Designing a Binder for an ArsR-Type Domain: A Worked Example

The target is an HTH arsR-type domain-containing protein from Actinomycetes, and the binder is a small helical protein of 66 residues.

Target sequence: MVRGSDTDLPSTPDVLRALGDPVRWEIVRQLAGVGELACGRLEETLPISKSTISYHARILSRAGLLSVRKEGRNHFYTLRRDTLRGLIAELAEVAPPHRATAAANRTTAPPTVDGATELPTW

Starting binder sequence, the first template: SNAKERAKEIARKLEEKGKTDAARDLKKKIDELERAAKESGEEDSEELEEVYEMVADEYEEKLNAN

All structures here are computed, and the effect of each change is inferred from how a structure prediction model rates the interface; nothing has been measured.

The first design carries L33E/E47D. Predicted binding affinity following L33E/E47D turns out much lower. In the template, L33 on helix 2 packs against target T52 and Y55, while E47 on helix 3 packs on Y55, R58 and I59 and forms a salt bridge with R62. The model no longer places the variant with confidence. A charge probably suits the L33 site poorly, though the shorter acid at 47 may contribute. The template stays as it was.

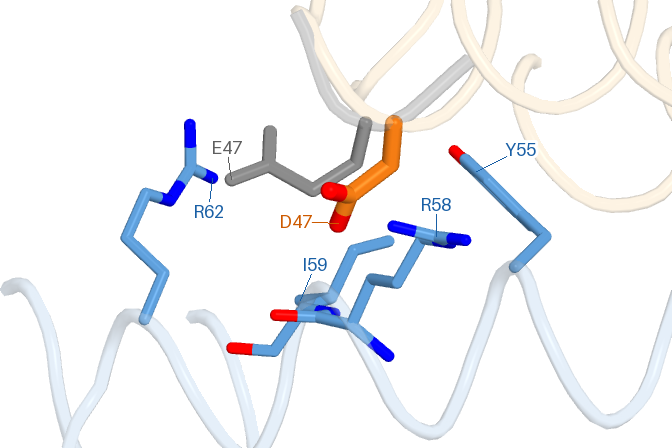
Close-up of E47D laid onto the earlier design's pose, with the old side chain gray, the new one orange and target residues Y55, R58, I59 and R62 blue. Only one of the repeated predictions is pictured each time, with dashes for its possible hydrogen bonds; only those that persist from model to model count as bonds in the text.

The next design carries E32F/V55I. It would seem that E32F/V55I leaves predicted affinity for the target far lower. E32, on helix 2, packs on target I48 and T52 and hydrogen-bonds to S49 and T52, including the backbone of S49. V55, on helix 3, only grazes S51. No reliable pose emerges for the variant. Phenylalanine cannot replace the hydrogen bonds of a carboxylate, which may explain the drop. The template is kept.

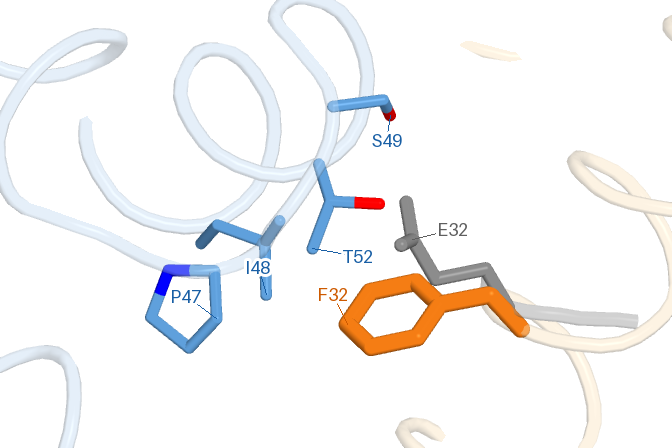
Close-up of E32F laid onto the earlier design's pose, with target residues P47, I48, S49 and T52.

The third design carries E32D/E47R. By prediction, E32D/E47R likely disfavors complex formation, and strongly. Aspartate keeps the charge of E32 on a shorter side chain, whereas arginine reverses the charge of E47, which had been paired with target R62. Again the binder cannot be placed with confidence. Putting a positive charge near R58 and R62 plausibly causes repulsion, but the two changes are not separated. The template does not change.

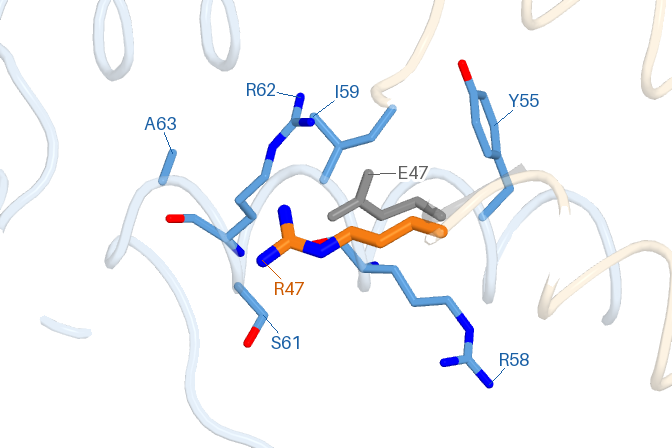
Close-up of E47R laid onto the earlier design's pose, with target residues Y55, R58, I59, S61, R62 and A63.

The fourth design carries S40D/E42Q/M54F. Predicted affinity following S40D/E42Q/M54F turns out lower. S40, on helix 2, hydrogen-bonds to target R24; D40 forms a salt bridge with R24 and a hydrogen bond to Y55, but lies close to the like-charged D21. Q42 still lightly touches Y55 and I59, and F54 loses M54's slight contact with S54 and R58. E47 also stops packing on Y55. The contacts do not settle which change is responsible. The template stands.

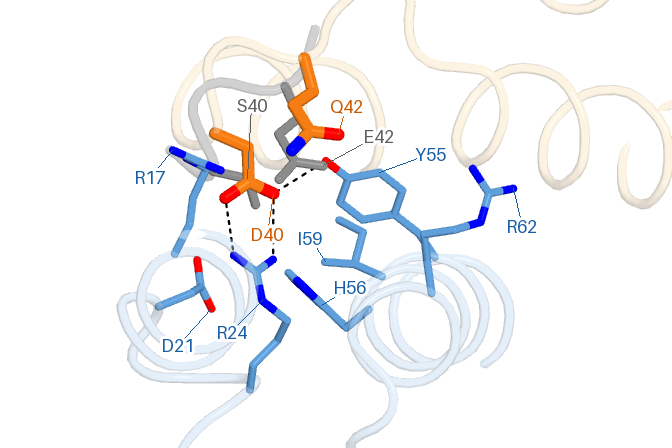
Close-up of S40D and E42Q, with target residues R17, D21, R24, Y55, H56, I59 and R62.

The fifth design carries E39K/S40F. It would seem that E39K/S40F leaves predicted affinity much lower. E39 sits near target D21, a pairing of like charges. K39 removes that clash but makes only light contact with D21 and P22. F40 packs on G20 and D21 and gives up the hydrogen bond to R24. An aromatic ring beside an acid is probably a poor exchange for that polar contact. The template is unchanged.

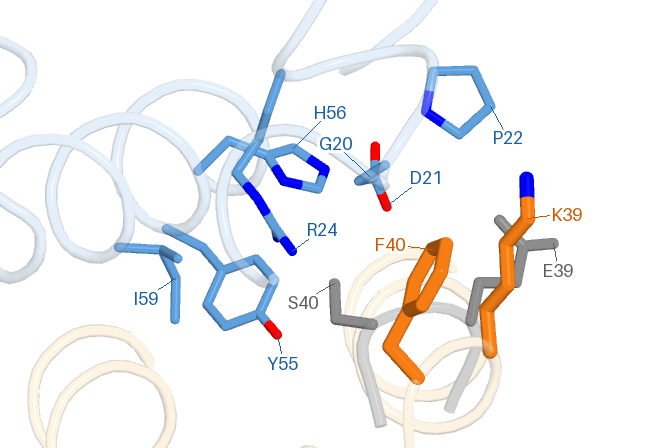
Close-up of S40F and E39K, with target residues G20, D21, P22, R24, Y55, H56 and I59.

The sixth design carries E46P/M54E/V55L. By prediction, E46P/M54E/V55L likely favors complex formation. M54, on helix 3, had only brushed target S54 and R58; E54 forms a salt bridge with R58. P46 comes just within reach of R62, L55 touches S51 as lightly as V55 did, and L33 now packs on S51 as well. The new pairing of opposite charges is a plausible source of the gain, although the three changes arrive together. This design becomes the template.

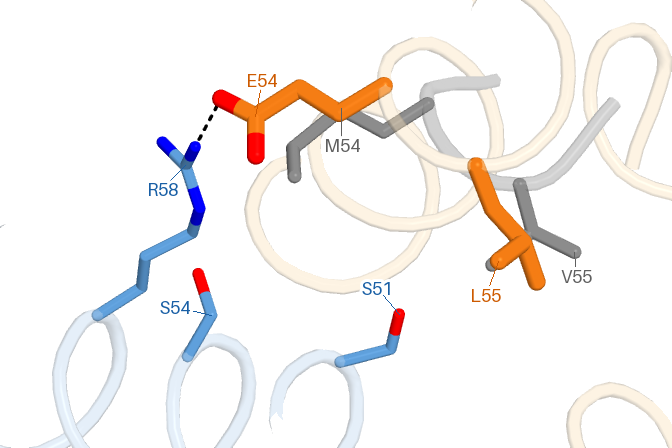
Close-up of M54E and V55L, with target residues S51, S54 and R58.

The seventh design carries E32D/A37V/E50W. Predicted affinity following E32D/A37V/E50W turns out far lower. D32 keeps only light contact with target S49 and T52, losing the hydrogen bonds of E32. V37 packs on Y55, which A37 merely touched. W50 still packs on R58 but cannot form the salt bridge that E50 made. The loss of polar and charged contacts probably outweighs the added packing. The template is retained.

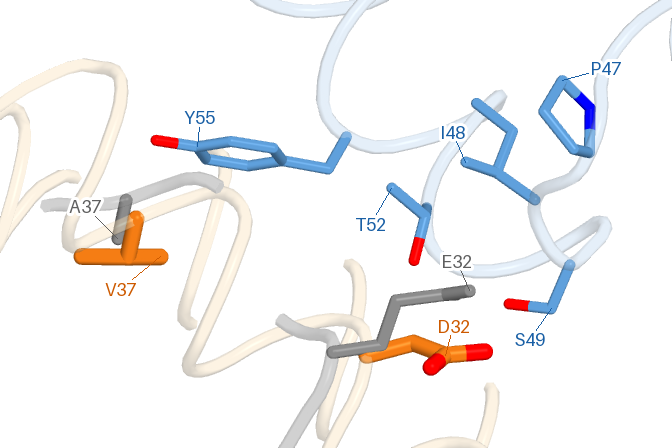
Close-up of E32D and A37V, with target residues P47, I48, S49, T52 and Y55.

The eighth design carries K29L/E47F. It would seem that K29L/E47F leaves predicted affinity far lower. K29, on helix 2, packs on target S49, and E47 pairs with R62 while packing on Y55, R58 and I59. With both replaced by hydrophobic residues, the model finds no pose it trusts. F47 has no charge to offer R62, a likely weakness, but the share owed to K29L is unknown. The template remains.

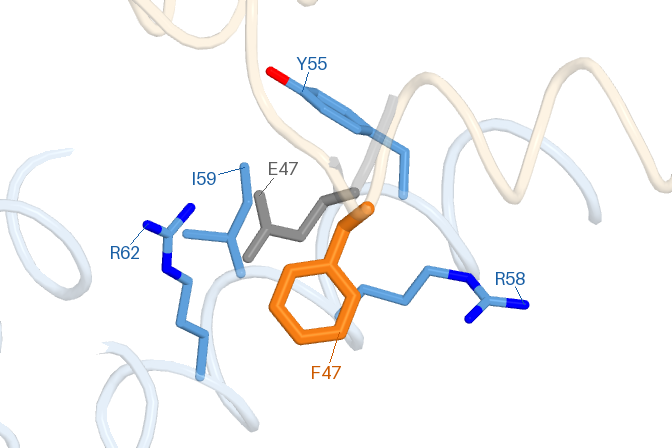
Close-up of E47F laid onto the earlier design's pose, with target residues Y55, R58, I59 and R62.

The ninth design carries K13E/S40D. By prediction, K13E/S40D likely favors complex formation. Residue 13, on helix 1, has no steady contact with the target before or after. D40 replaces the hydrogen bond from S40 to target R24 with a salt bridge and adds a hydrogen bond to Y55, while still sitting near D21. The opposite charges of D40 and R24 may account for the improvement, though K13E is not ruled out. This design is the new template.

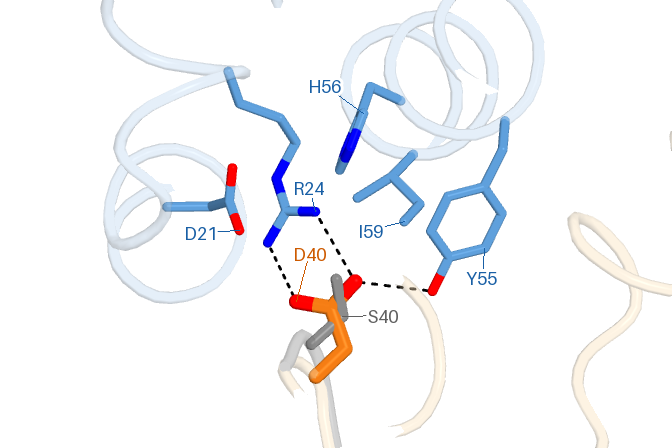
Close-up of S40D, with target residues D21, R24, Y55, H56 and I59.

The tenth design carries E32G/E50R. Predicted affinity following E32G/E50R turns out far lower. G32 has no side chain and only grazes target T52, so the contacts with I48 and S49 vanish. R50 barely meets R58, where E50 had formed a salt bridge. E47 also loses its packing on Y55 and I59. A missing side chain at one site and like charges at the other both plausibly hurt. The template stays in place.

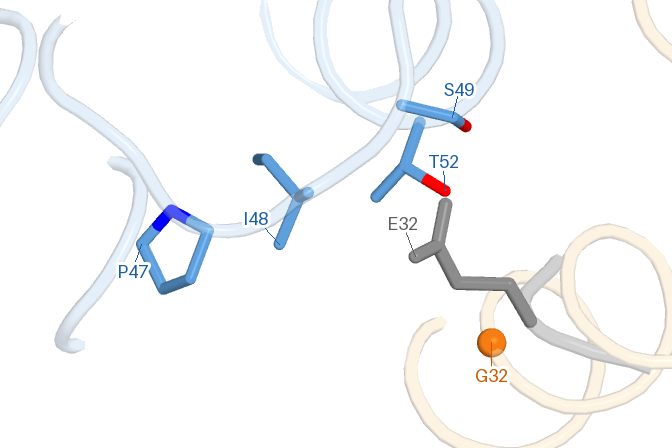
Close-up of E32G, with target residues P47, I48, S49 and T52.

The eleventh design carries L33F/L48M. It would seem that L33F/L48M leaves predicted affinity much lower. L33 packs on target S51, T52 and Y55, and L48, on helix 3, packs on Y55. Both replacements are still hydrophobic, yet the variant has no dependable pose. The bulkier ring at 33 may fit badly, but without a trusted structure this remains a guess. The template is not replaced.

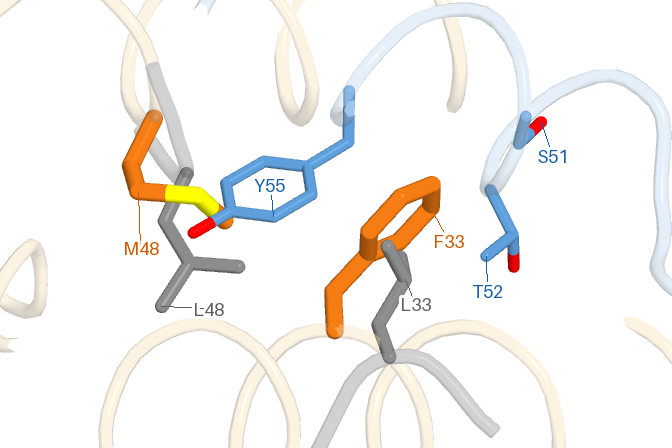
Close-up of L33F and L48M, with target residues S51, T52 and Y55.

The twelfth design carries K29R/E54Q/E58Y. By prediction, K29R/E54Q/E58Y likely disfavors complex formation, and by a large margin. R29 gains a hydrogen bond to target S51 but gives up packing on S49. Q54 touches S54, R58 and H75 only lightly, and the salt bridge from E54 to R58 is gone. Y58 just reaches R73. Neutralizing E54 is a reasonable suspect, since glutamine cannot pair with arginine by charge. The template holds.

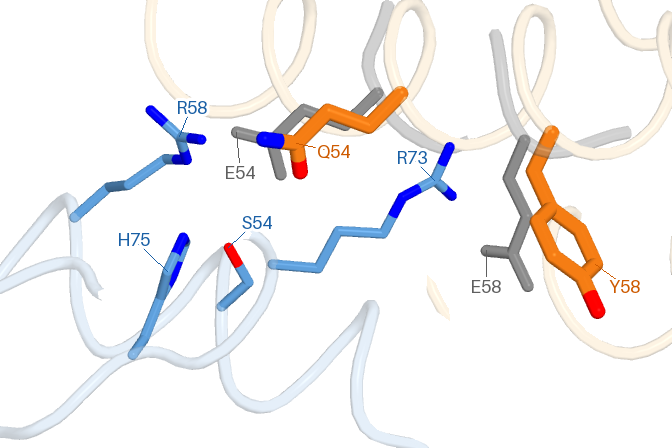
Close-up of E54Q and E58Y, with target residues S54, R58, R73 and H75.

The thirteenth design carries D40H/E47V. Predicted affinity following D40H/E47V turns out far lower. H40 packs on target D21 and hydrogen-bonds to it, but the salt bridge with R24 and the hydrogen bond to Y55 disappear. V47 still packs on Y55, R58, I59 and R62 without the salt bridge to R62. Packing at 47 therefore survives while charge pairing is lost at both sites, a likely reason for the drop. The template is kept.

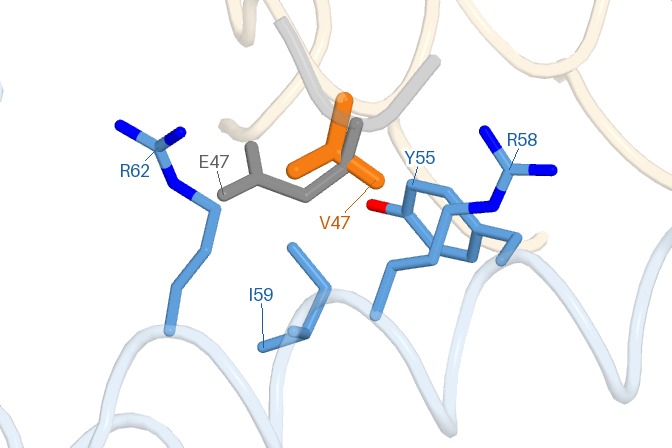
Close-up of E47V, with target residues Y55, R58, I59 and R62.

The fourteenth design carries A22L/D25E. It would seem that A22L/D25E leaves predicted affinity about where it was. Both residues lie on helix 2, and neither has steady contact with the target before or after the change. That is consistent with the result: away from the interface, a larger hydrophobic residue and a slightly longer acid have little to act on. The template is not updated.

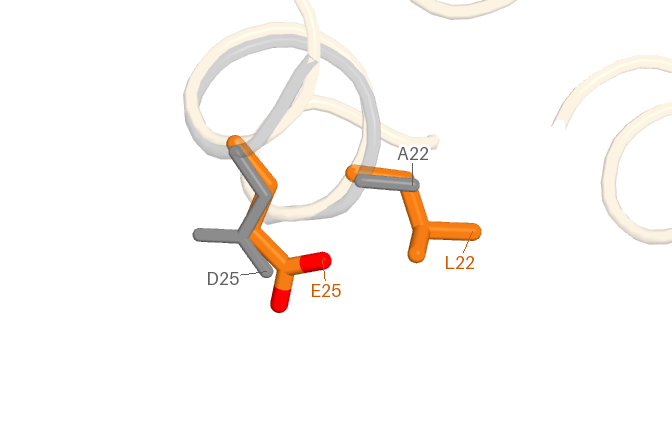
Close-up of A22L and D25E, with no target residue close enough to be drawn.

The fifteenth design carries L33S/A37Y/S45F. By prediction, L33S/A37Y/S45F likely disfavors complex formation, and strongly. L33 packs on target S51, T52 and Y55, while A37 and the loop residue S45 each touch Y55 lightly. The variant cannot be placed confidently. Serine is small and polar, so it probably forfeits the packing of L33, while two new aromatic rings add bulk near Y55. The individual effects cannot be told apart. The template carries on.

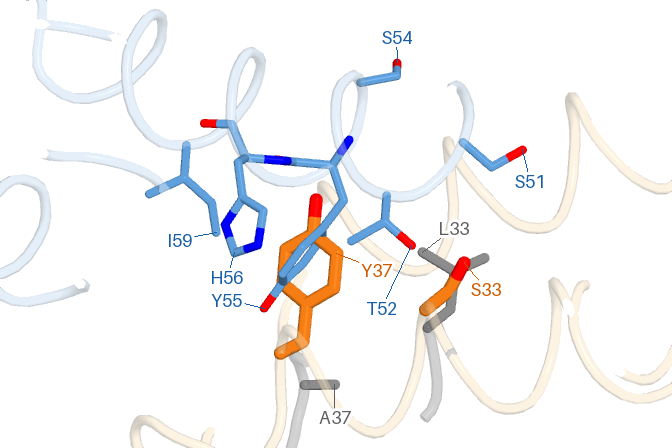
Close-up of L33S and A37Y laid onto the earlier design's pose, with target residues S51, T52, S54, Y55, H56 and I59.

The sixteenth design carries E47V/V51Q. Predicted affinity following E47V/V51Q turns out far lower. V47 packs on target Y55, R58 and R62 but drops the salt bridge with R62. V51, on helix 3, packs on S51, S54 and Y55; Q51 keeps the last two and adds hydrogen bonds to S54, R58 and the backbone of S51 and Y55. These extra hydrogen bonds do not rescue the design, perhaps because the charge pairing at 47 is missing. The template persists.

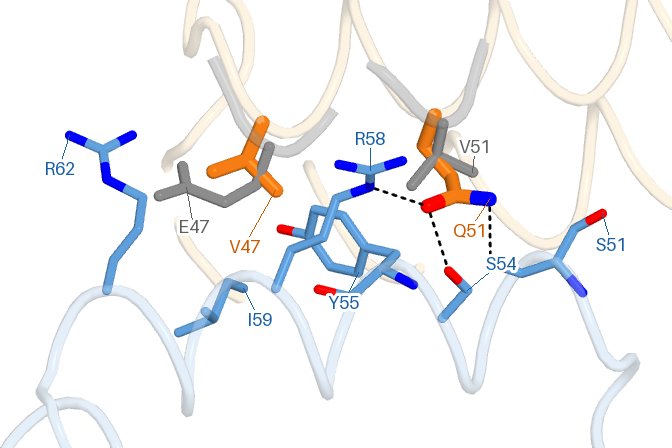
Close-up of V51Q and E47V, with target residues S51, S54, Y55, R58, I59 and R62.

The seventeenth design carries K29R/E39R. It would seem that K29R/E39R leaves predicted affinity higher. R29 keeps the packing of K29 on target S49 and adds a hydrogen bond to S51. R39 turns the like-charge pairing of E39 with D21 into a salt bridge. A37 and E42 gain packing on Y55, although E47 loses its own. Replacing repulsion with attraction at D21 is a sensible explanation, shared with the change at 29. This design becomes the template.

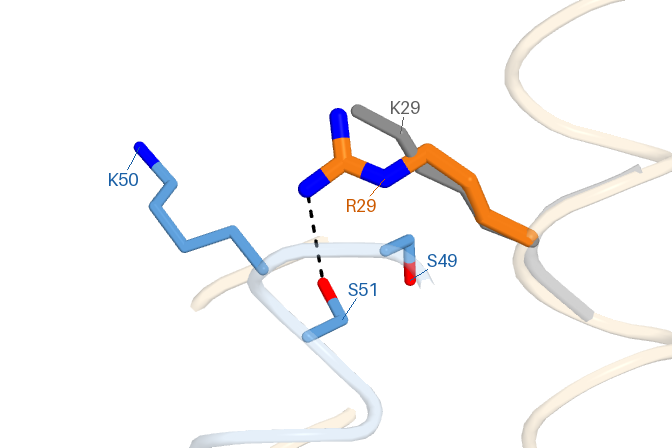
Close-up of K29R, with target residues S49, K50 and S51.

The eighteenth design carries E32S/A36E/R39N. By prediction, E32S/A36E/R39N likely disfavors complex formation, again strongly. S32 only brushes target T52, losing the hydrogen bonds and packing of E32. E36 packs on T52 and Y55 and hydrogen-bonds to H56, but brings a negative charge close to D21. N39 has no steady contact where R39 had a salt bridge with D21. The lost polar and charged contacts probably outweigh what E36 adds. The template is unchanged.

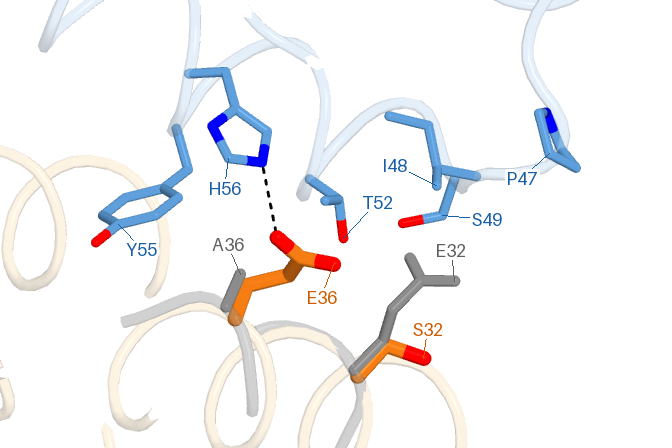
Close-up of A36E and E32S, with target residues P47, I48, S49, T52, Y55 and H56.

The best design overall is therefore the one that took up K29R/E39R, on top of E46P/M54E/V55L and K13E/S40D. It is predicted to bind far better than the starting design.

Final binder sequence: SNAKERAKEIARELEEKGKTDAARDLKKRIDELERAAKRDGEEDSPELEEVYEELADEYEEKLNAN

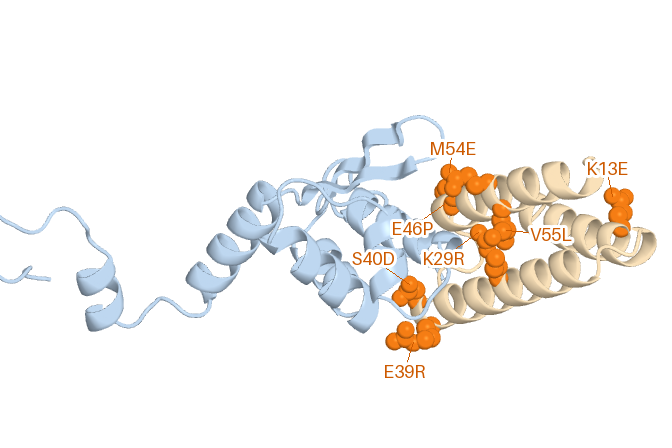
The whole final complex, with the target pale blue, the binder pale orange and the side chains that differ from the start shown as orange spheres.

The predictions favor a binder that matches the target's charges around a small hydrophobic center. At that center, L33, A36, A37, L48 and V51 pack around target Y55. Position 33 seems to want leucine: designs with glutamate, phenylalanine or serine there all fall far, though always alongside other changes.

Around this center, acids suit the target's arginines: D40 pairs with R24, E47 with R62, and E50 and E54 with R58. At 47, aspartate, arginine, phenylalanine and valine all accompany large losses, so both charge and length appear to matter. Position 32 favors glutamate, whose side chain hydrogen-bonds to S49 and T52; aspartate, glycine, serine and phenylalanine all appear in much weaker designs. Near D21 the preference reverses, and arginine at 39 is the better partner. Arginine at 29 also looks acceptable, but it appears in one weaker design and one stronger one.

What to avoid, then, is neutralizing or reversing the acids that face arginines, shortening E32, and setting new acids beside D21 unless, like D40, they also reach an arginine. Because nearly every change was tried in company, these remain leanings of the model, not proven rules for single residues.